The site on this target, a bacterial NAD(P)H-binding protein of the PF13460 family, mixes acidic side chains with exposed aromatic and aliphatic ones. A binder has to cover the nonpolar surface while leaving the nearby carboxylates either solvated or paired. The binder here is a 120-residue nanobody. All structures are generated by a model, and the effects on binding are predicted from them rather than measured.

Target sequence: MEHLANILANKNTRLLVVGGAGSLYTDESLTTQLFTTPDFPTDYYPIASNAAKGLDVLRKRNDVKWTYVSPAAEFEYDWERKGEYQLAGEVFTVNAEGKSELSYADYAIAMVDEAEKGNHINQRISVLWK

Starting nanobody: QVKLQQSGGGLVQPGGSLRLSCAASESVRNVIRAGWYRQAPGNQRELVATIFFGTFAKYADSVKGRFTISRDNAKNTVYLQMNNLEPGDTAVYYCNLVTGGIGRPREEYWGQGTQVTVSS

Modelled complex:
């Protein structure tokens, strides 16, 4: 991550990063990330930890136009496109049914929408089905 | 094969308390979400509570402040503490467990259902 940020420093190019959900916070205090909690799935910890380190690098960069996009807790490649996603911020968010679900197809649409129309410069956002 | 065994239901007076338990038949890895749902006769199944990663809980508005979901990972058990019960809480309660994610197949398990009856 740091090397890519150095290459893009002071350029007009946007950096859109496929992020992890594990670095989302448990509440608005922004102190505890999901992947650091005791019951976080152990098999996911290396991936979540590395994704969180990538975000930490980007947060230090004001000279790169970055956007870090975290998917939902349940993020499936074989789920269909529904076309109805919502954006959230730093705090882990669920829908009215208490779910955090997203297809790869709808994540891709959210990324394209951010690239074409979005302005979440130097921000982490998250995506889930409505 | 994993099975969810529910217990702890029954008949209780208004204002009373019950604790529902949902025990997995074996250790379950990579639990993403656990939940409790309920269904009264003639109604659709509705959300009661979910808990993500054993820490982040979400409740239906009708049960907030009265019910608490928790998970004991060491015992492979999900709990629903129900306080200040009302007649409107009468339903069959189902526990749910979701495992897997990136790099592992998603699997979803349901318990057999537990009747809760709140009546004077």
């Amino acid at each position: 991550m740091e090397h890519l940020a150095n290459i893009l420093a002071n350029k007009n190019t946007r950096l859109l990063v496929v992020g992890g959900a594990g670095s989302l916070y448990t509440d608005e205090s922004l102190t505890t990330q999901l992947f650091t909690t005791p019951d976080f799935p152990t098999d996911y910890y290396p991936i979540a930890s590395n994704a969180a380190k990538g975000l930490d690098v980007l947060r230090k960069r004001n000279d790169v136009k970055w956007t870090y996009v975290s998917p939902a807790a349940e993020f499936e490649y074989d789920w269909e496109r529904k076309g109805e996603y919502q954006l959230a911020g730093e705090v882990f968010t669920v829908n009215a049914e208490g779910k955090s679900e997203l297809s790869y197809a709808d994540y891709a649409i959210a990324m394209v929408d951010e690239a074409e129309k979005g302005n979440h410069i130097n921000q982490r956002i998250s995506v889930l089905w409505k | 094969q994993v099975k969810l065994q529910q217990s702890g239901g029954g008949l209780v007076q208004p204002g009373g308390s019950l604790r529902l338990s949902c025990a997995a038949s074996e250790s379950v890895r990579n639990v993403i979400r656990a939940g409790w749902y309920r269904q009264a006769p003639g109604n659709q199944r509705e959300l009661v509570a979910t808990i993500f990663f054993g820490t982040f809980a979400k409740y239906a508005d009708s049960v907030k402040g009265r019910f608490t979901i928790s998970r004991d990972n060491a015992k492979n058990t999900v709990y629903l503490q129900m306080n200040n019960l009302e007649p409107g809480d009468t339903a069959v309660y189902y526990c749910n467990l979701v495992t897997g994610g990136i790099g592992r197949p998603r699997e979803e398990y349901w318990g057999q259902g537990t009747q809760v009856t709140v009546s004077s």

Numbering runs sequentially along each chain and follows no antibody convention. At the start, the binder's Phe52, Phe53 and Phe56 in CDR2 cover nonpolar surface, while its Arg29, Arg33, Arg104 and Arg106 pair with target Asp43, Glu74 and Glu101.

In round 1, the Phe52 to Tyr variant is predicted to be an improved binder, and the mutation is kept. The ring still lies against target Ala73, Phe92, Val94, Lys99 and Ser100, and it exchanges contact with target Gly98 for Glu74. Tyrosine also hydrogen-bonds to Glu74 and the Ser100 backbone, which suggests that its hydroxyl suits the polar edge of this patch.

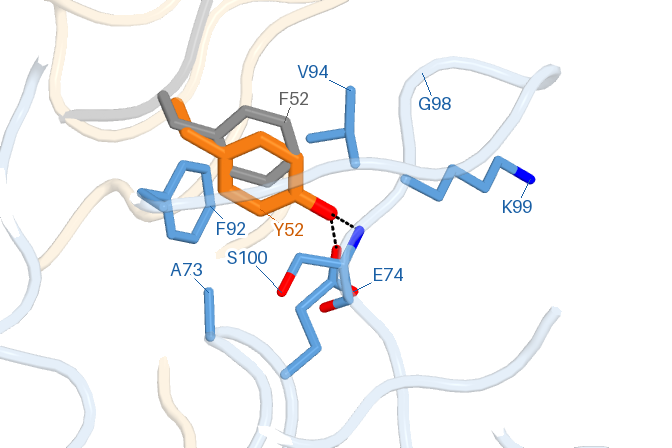
Phe52 to Tyr, with the old side chain in gray, the new one in orange and target residues, including Glu74, Phe92 and Ser100, in blue. Dashes in these pictures mark polar contacts in a single prediction; the discussion ignores those that don't recur across predictions.

In round 2, the Val98 to His variant is expected to perform worse than the best design so far. This CDR3 valine only grazes target Glu74, whereas histidine hydrogen-bonds to it. However, binder Arg106 trades its salt bridge with Glu74 for one with target Asp78, and binder Thr50 and Arg104 lose packing contacts. The larger side chain may unsettle its neighbors, and valine stays.

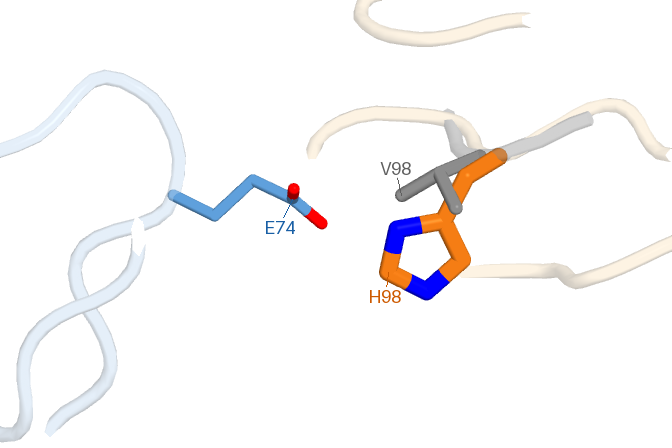
Val98 to His beside target Glu74.

Round 3 examines Val98 to Arg, and the prediction is reduced binding. Arginine forms salt bridges with target Glu74 and Glu76, but binder Arg106 again leaves Glu74, and the backbone of binder Gly100 loses its hydrogen bond to target Tyr44. A complementary charge apparently does not repay the rearrangement around it, and the mutation is dropped.

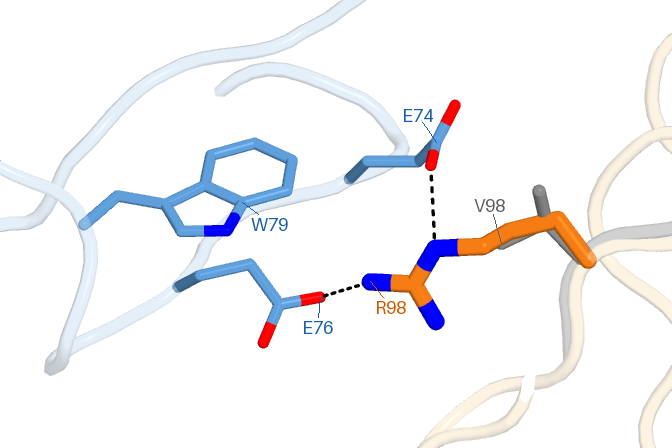
Val98 to Arg with target Glu74, Glu76 and Trp79.

Round 4 changes Gly100 to Arg in CDR3, and the modelled interface is likely better than that of the best design so far. The backbone hydrogen bond to target Tyr44 survives, while the new side chain rests against target Glu76 and forms a salt bridge with it. Nearby, binder Ile102 meets target Asp43 as Arg104 releases it, and binder Gly101 loses its bond to Tyr44. Pairing Glu76 plausibly outweighs these losses, and Arg100 is carried forward.

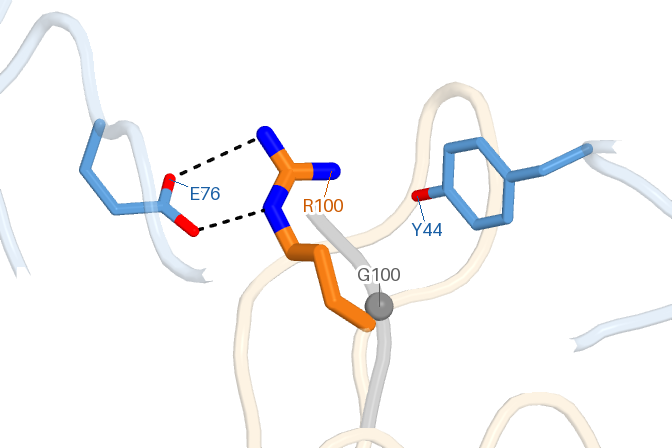
Gly100 to Arg with target Tyr44 and Glu76.

Round 5 combines Thr55 to Val with Lys58 to His, and predicted recognition of the target is better. Both CDR2 positions keep their target partners, Thr37 for residue 55 and Val94 and Gly98 for residue 58, so the contacts do not explain the gain. Shedding a hydroxyl and a full charge might make burial cheaper, but neither mutation can be credited alone. Both are kept.

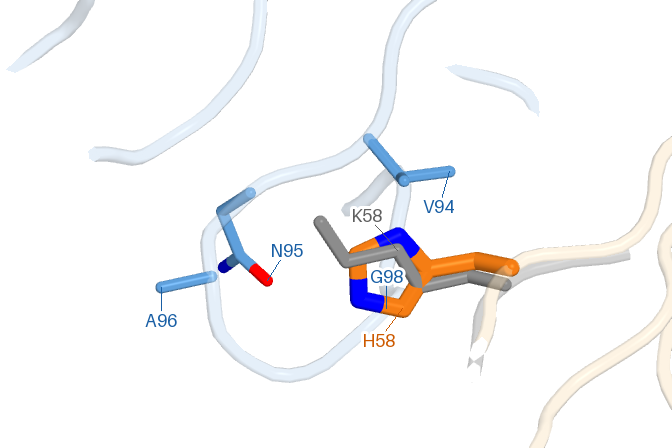
Lys58 to His with target Val94, Asn95, Ala96 and Gly98.

With Val98 to Gly in round 6, the binder likely ranks below the best design so far, and valine is retained. Glycine has no stable contact with the target, binder Arg33 loses its salt bridge to target Glu101, and binder Thr50 no longer rests on target Gly98. Since both larger and smaller replacements fare worse, valine may serve mainly to hold the surrounding binder residues in place.

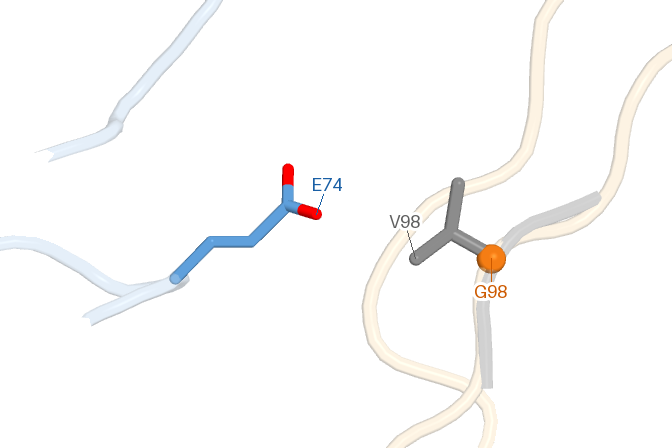
Val98 to Gly beside target Glu74.

In round 7, the Arg106 to Tyr variant behaves in the model as the equal of the best design so far. Tyrosine preserves this CDR3 position's packing against target Glu76 and Trp79, and a hydrogen bond replaces the salt bridge to Glu74. Positive charge therefore seems optional here, but without a gain arginine stays.

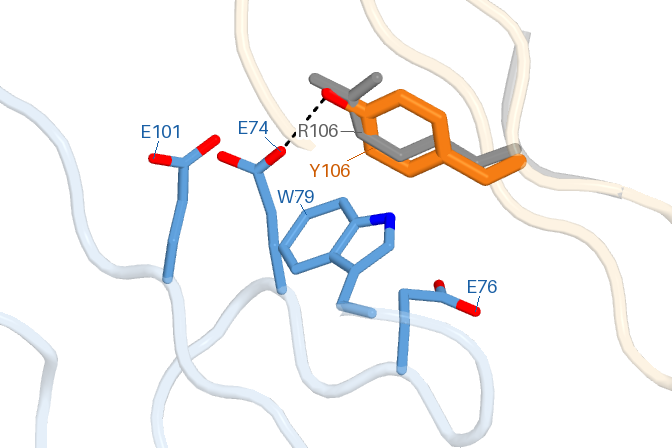
Arg106 to Tyr with target Glu74, Glu76, Trp79 and Glu101.

In round 8, the variant carrying Asn30 to Trp and Phe53 to Val is predicted to perform worse against the target. In CDR1, tryptophan still hydrogen-bonds to target Asp43 but loses Pro41. Phe53 spans target Leu34, Phe40, Pro41 and Ala73, of which valine reaches only Phe40. Lost nonpolar packing is a reasonable explanation, although either mutation could be responsible, and neither is kept.

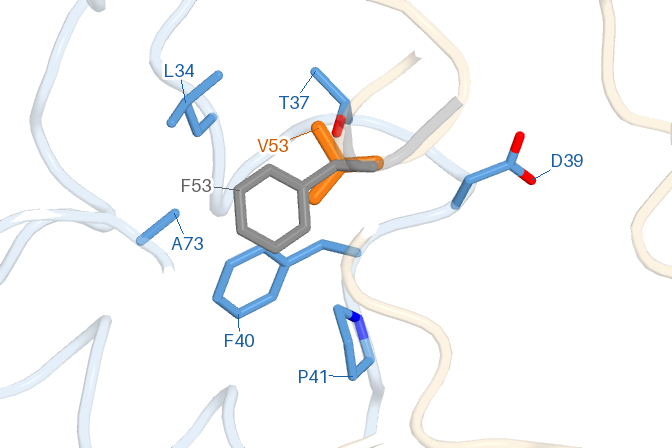
Phe53 to Val with target residues including Leu34, Phe40, Pro41 and Ala73.

Round 9 tests Phe56 to Tyr, and the prediction is no change in binding. The ring remains on target Phe92 and Val94 and adds a hydrogen bond to the Phe92 backbone. That bond may only repay the cost of taking the hydroxyl out of water. Phenylalanine remains.

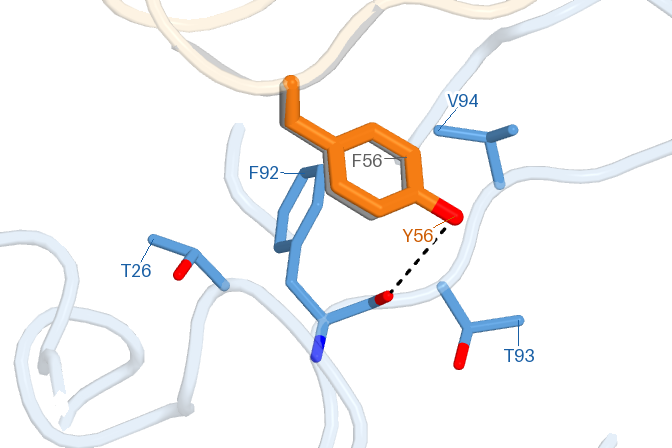
Phe56 to Tyr with target Thr26, Phe92, Thr93 and Val94.

Round 10 pairs Phe56 to Ile with Arg106 to Gly, and the computed interface is about as good as that of the best design so far. Isoleucine keeps target Phe92 and exchanges Val94 for Thr26 and Leu34. Glycine gives up the arginine's salt bridge and packing, but its backbone hydrogen-bonds to target Glu76. Binder Arg33 loses target Glu101, while His58 and Arg100 gain bonds to the target backbone. These changes may offset one another, and neither mutation is adopted.

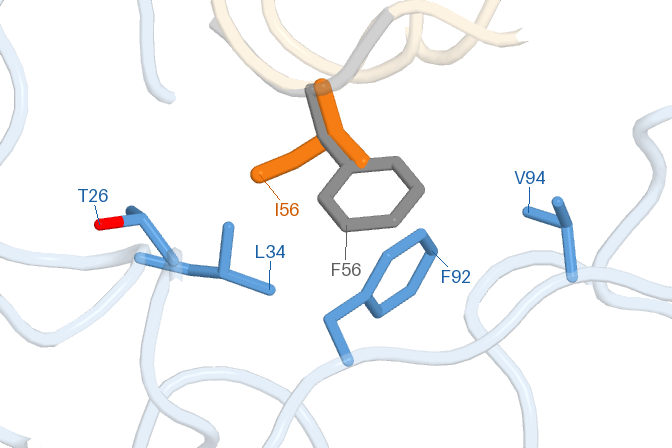
Phe56 to Ile with target Thr26, Leu34, Phe92 and Val94.

In the Tyr52 to Thr variant of round 11, predicted recognition is intact. Threonine loses both of the tyrosine's hydrogen bonds and touches only target Phe92. Compensation may come from CDR1, where binder Asn30 gains hydrogen bonds to the backbone of target Thr42 and Asp43, and binder Ile32 settles against Pro41. Tyrosine stays.

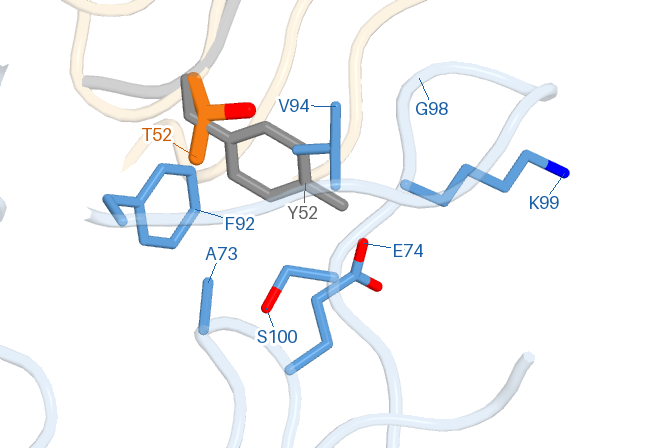
Tyr52 to Thr with target residues including Glu74, Phe92 and Ser100.

With Tyr52 to His in round 12, the binder likely ranks alongside the best design so far, which is left unchanged. Histidine contacts only target Phe92 and Lys99, and the same new CDR1 contacts appear. The interface thus seems able to offset a smaller residue at position 52 by engaging elsewhere.

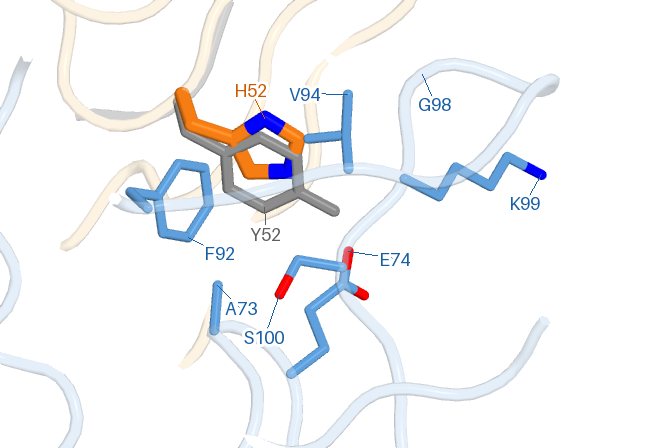
Tyr52 to His with target residues including Glu74, Phe92 and Lys99.

In round 13, Val31 to His gives a binder predicted to be equivalent, and the mutation is not kept. This CDR1 valine merely brushes target Pro41. Histidine hydrogen-bonds to the backbone of target Asp39, but binder Asn30 loses its packing against Pro41, possibly an even trade.

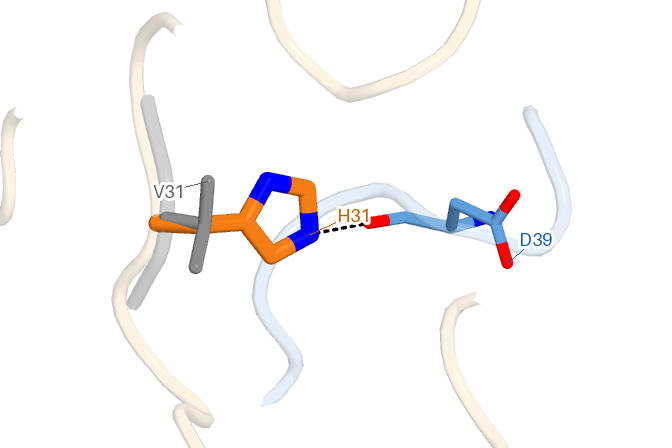
Val31 to His beside target Asp39.

In round 14, the Ile102 to Val variant is expected to perform on par with the best design so far. The shorter CDR3 side chain still lies against target Asp43 and Tyr44 and also meets Ile47, while binder His58 gains a bond to the backbone of target Ala96. Either branched residue appears adequate, and isoleucine stays.

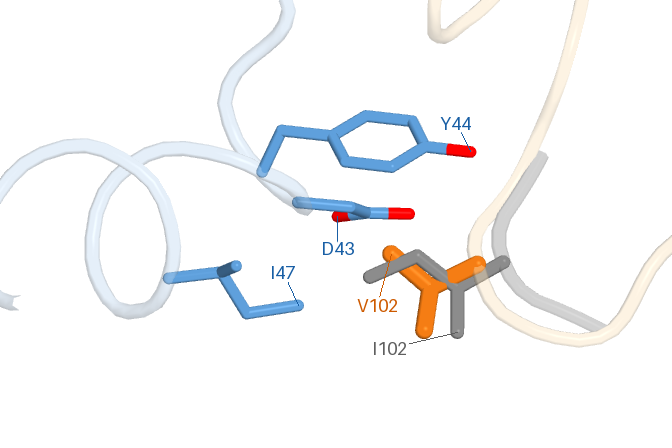
Ile102 to Val with target Asp43, Tyr44 and Ile47.

Round 15 examines Phe53 to His, and the prediction is weaker binding. Histidine keeps target Leu34, Phe40 and Pro41 but loses Ala73. A smaller, more polar ring probably suits this hydrophobic cluster less well, consistent with the reduced coverage by valine in round 8. Phenylalanine is retained.

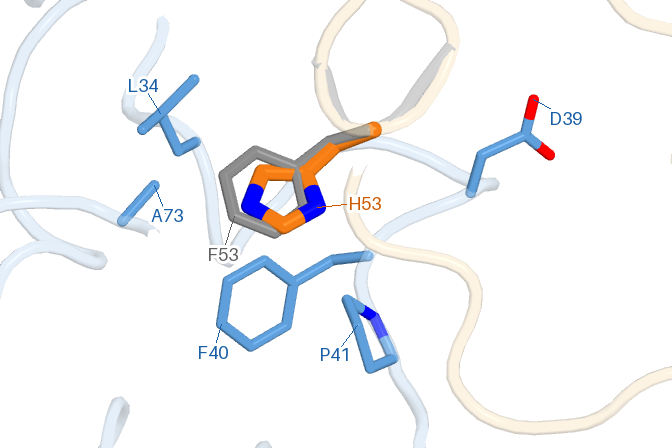
Phe53 to His with target Leu34, Asp39, Phe40, Pro41 and Ala73.

Round 16 joins Asn30 to Arg with Gly101 to Asn, and the modelled interface is likely worse than that of the best design so far. Arginine replaces the hydrogen bond to target Asp43 with a salt bridge but loses Pro41, as tryptophan does. In CDR3, asparagine skims target Tyr44 just as glycine does, though it may restrict the loop's backbone. The two effects cannot be separated, and both mutations are dropped.

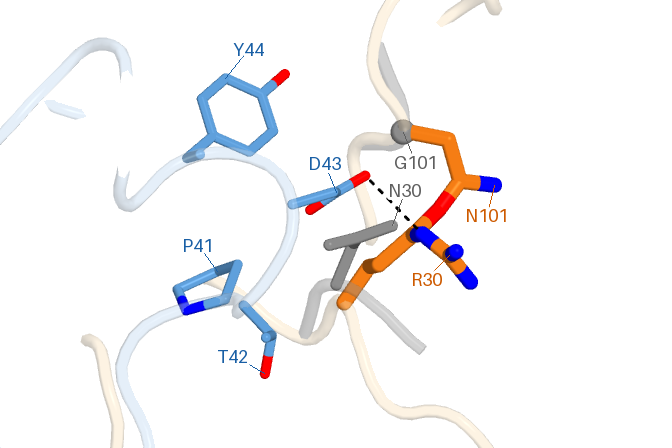
Asn30 to Arg and Gly101 to Asn with target Pro41, Thr42, Asp43 and Tyr44.

The best design overall is the one from round 5, carrying Phe52 to Tyr, Thr55 to Val, Lys58 to His and Gly100 to Arg. It is predicted to bind far better than the starting nanobody, and its interface is modelled with confidence.

Final sequence: QVKLQQSGGGLVQPGGSLRLSCAASESVRNVIRAGWYRQAPGNQRELVATIYFGVFAHYADSVKGRFTISRDNAKNTVYLQMNNLEPGDTAVYYCNLVTRGIGRPREEYWGQGTQVTVSS

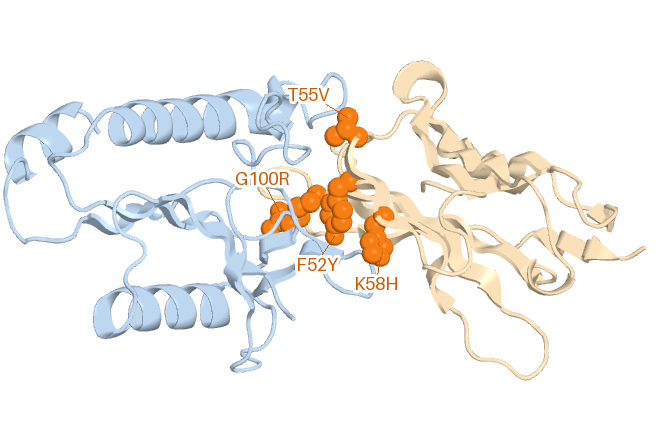
The whole final complex, with the target in pale blue, the binder in pale orange and the side chains that differ from the start as orange spheres.

Against this target, the predictions favor a largely nonpolar CDR2 flanked by partners for the acidic residues. Binder position 53 prefers a large hydrophobic ring against target Leu34, Phe40, Pro41 and Ala73, while position 56 tolerates more variety on target Phe92. Tyrosine improves on phenylalanine at position 52, although threonine and histidine match it in the later design, and Val55 and His58 are favored as a pair. Arginine is favored at position 100, where it reaches target Glu76. Binder Arg29 and Arg33 pair with other carboxylates but are never varied, whereas position 106 can do without its charge and position 102 accepts isoleucine or valine.

The predictions argue against histidine at position 53 and against histidine, arginine or glycine in place of Val98. Bulky replacements for Asn30 are also suspect, though they are tested only alongside other mutations. An added hydrogen bond or salt bridge does not by itself predict better binding, so each is best judged together with the changes around it.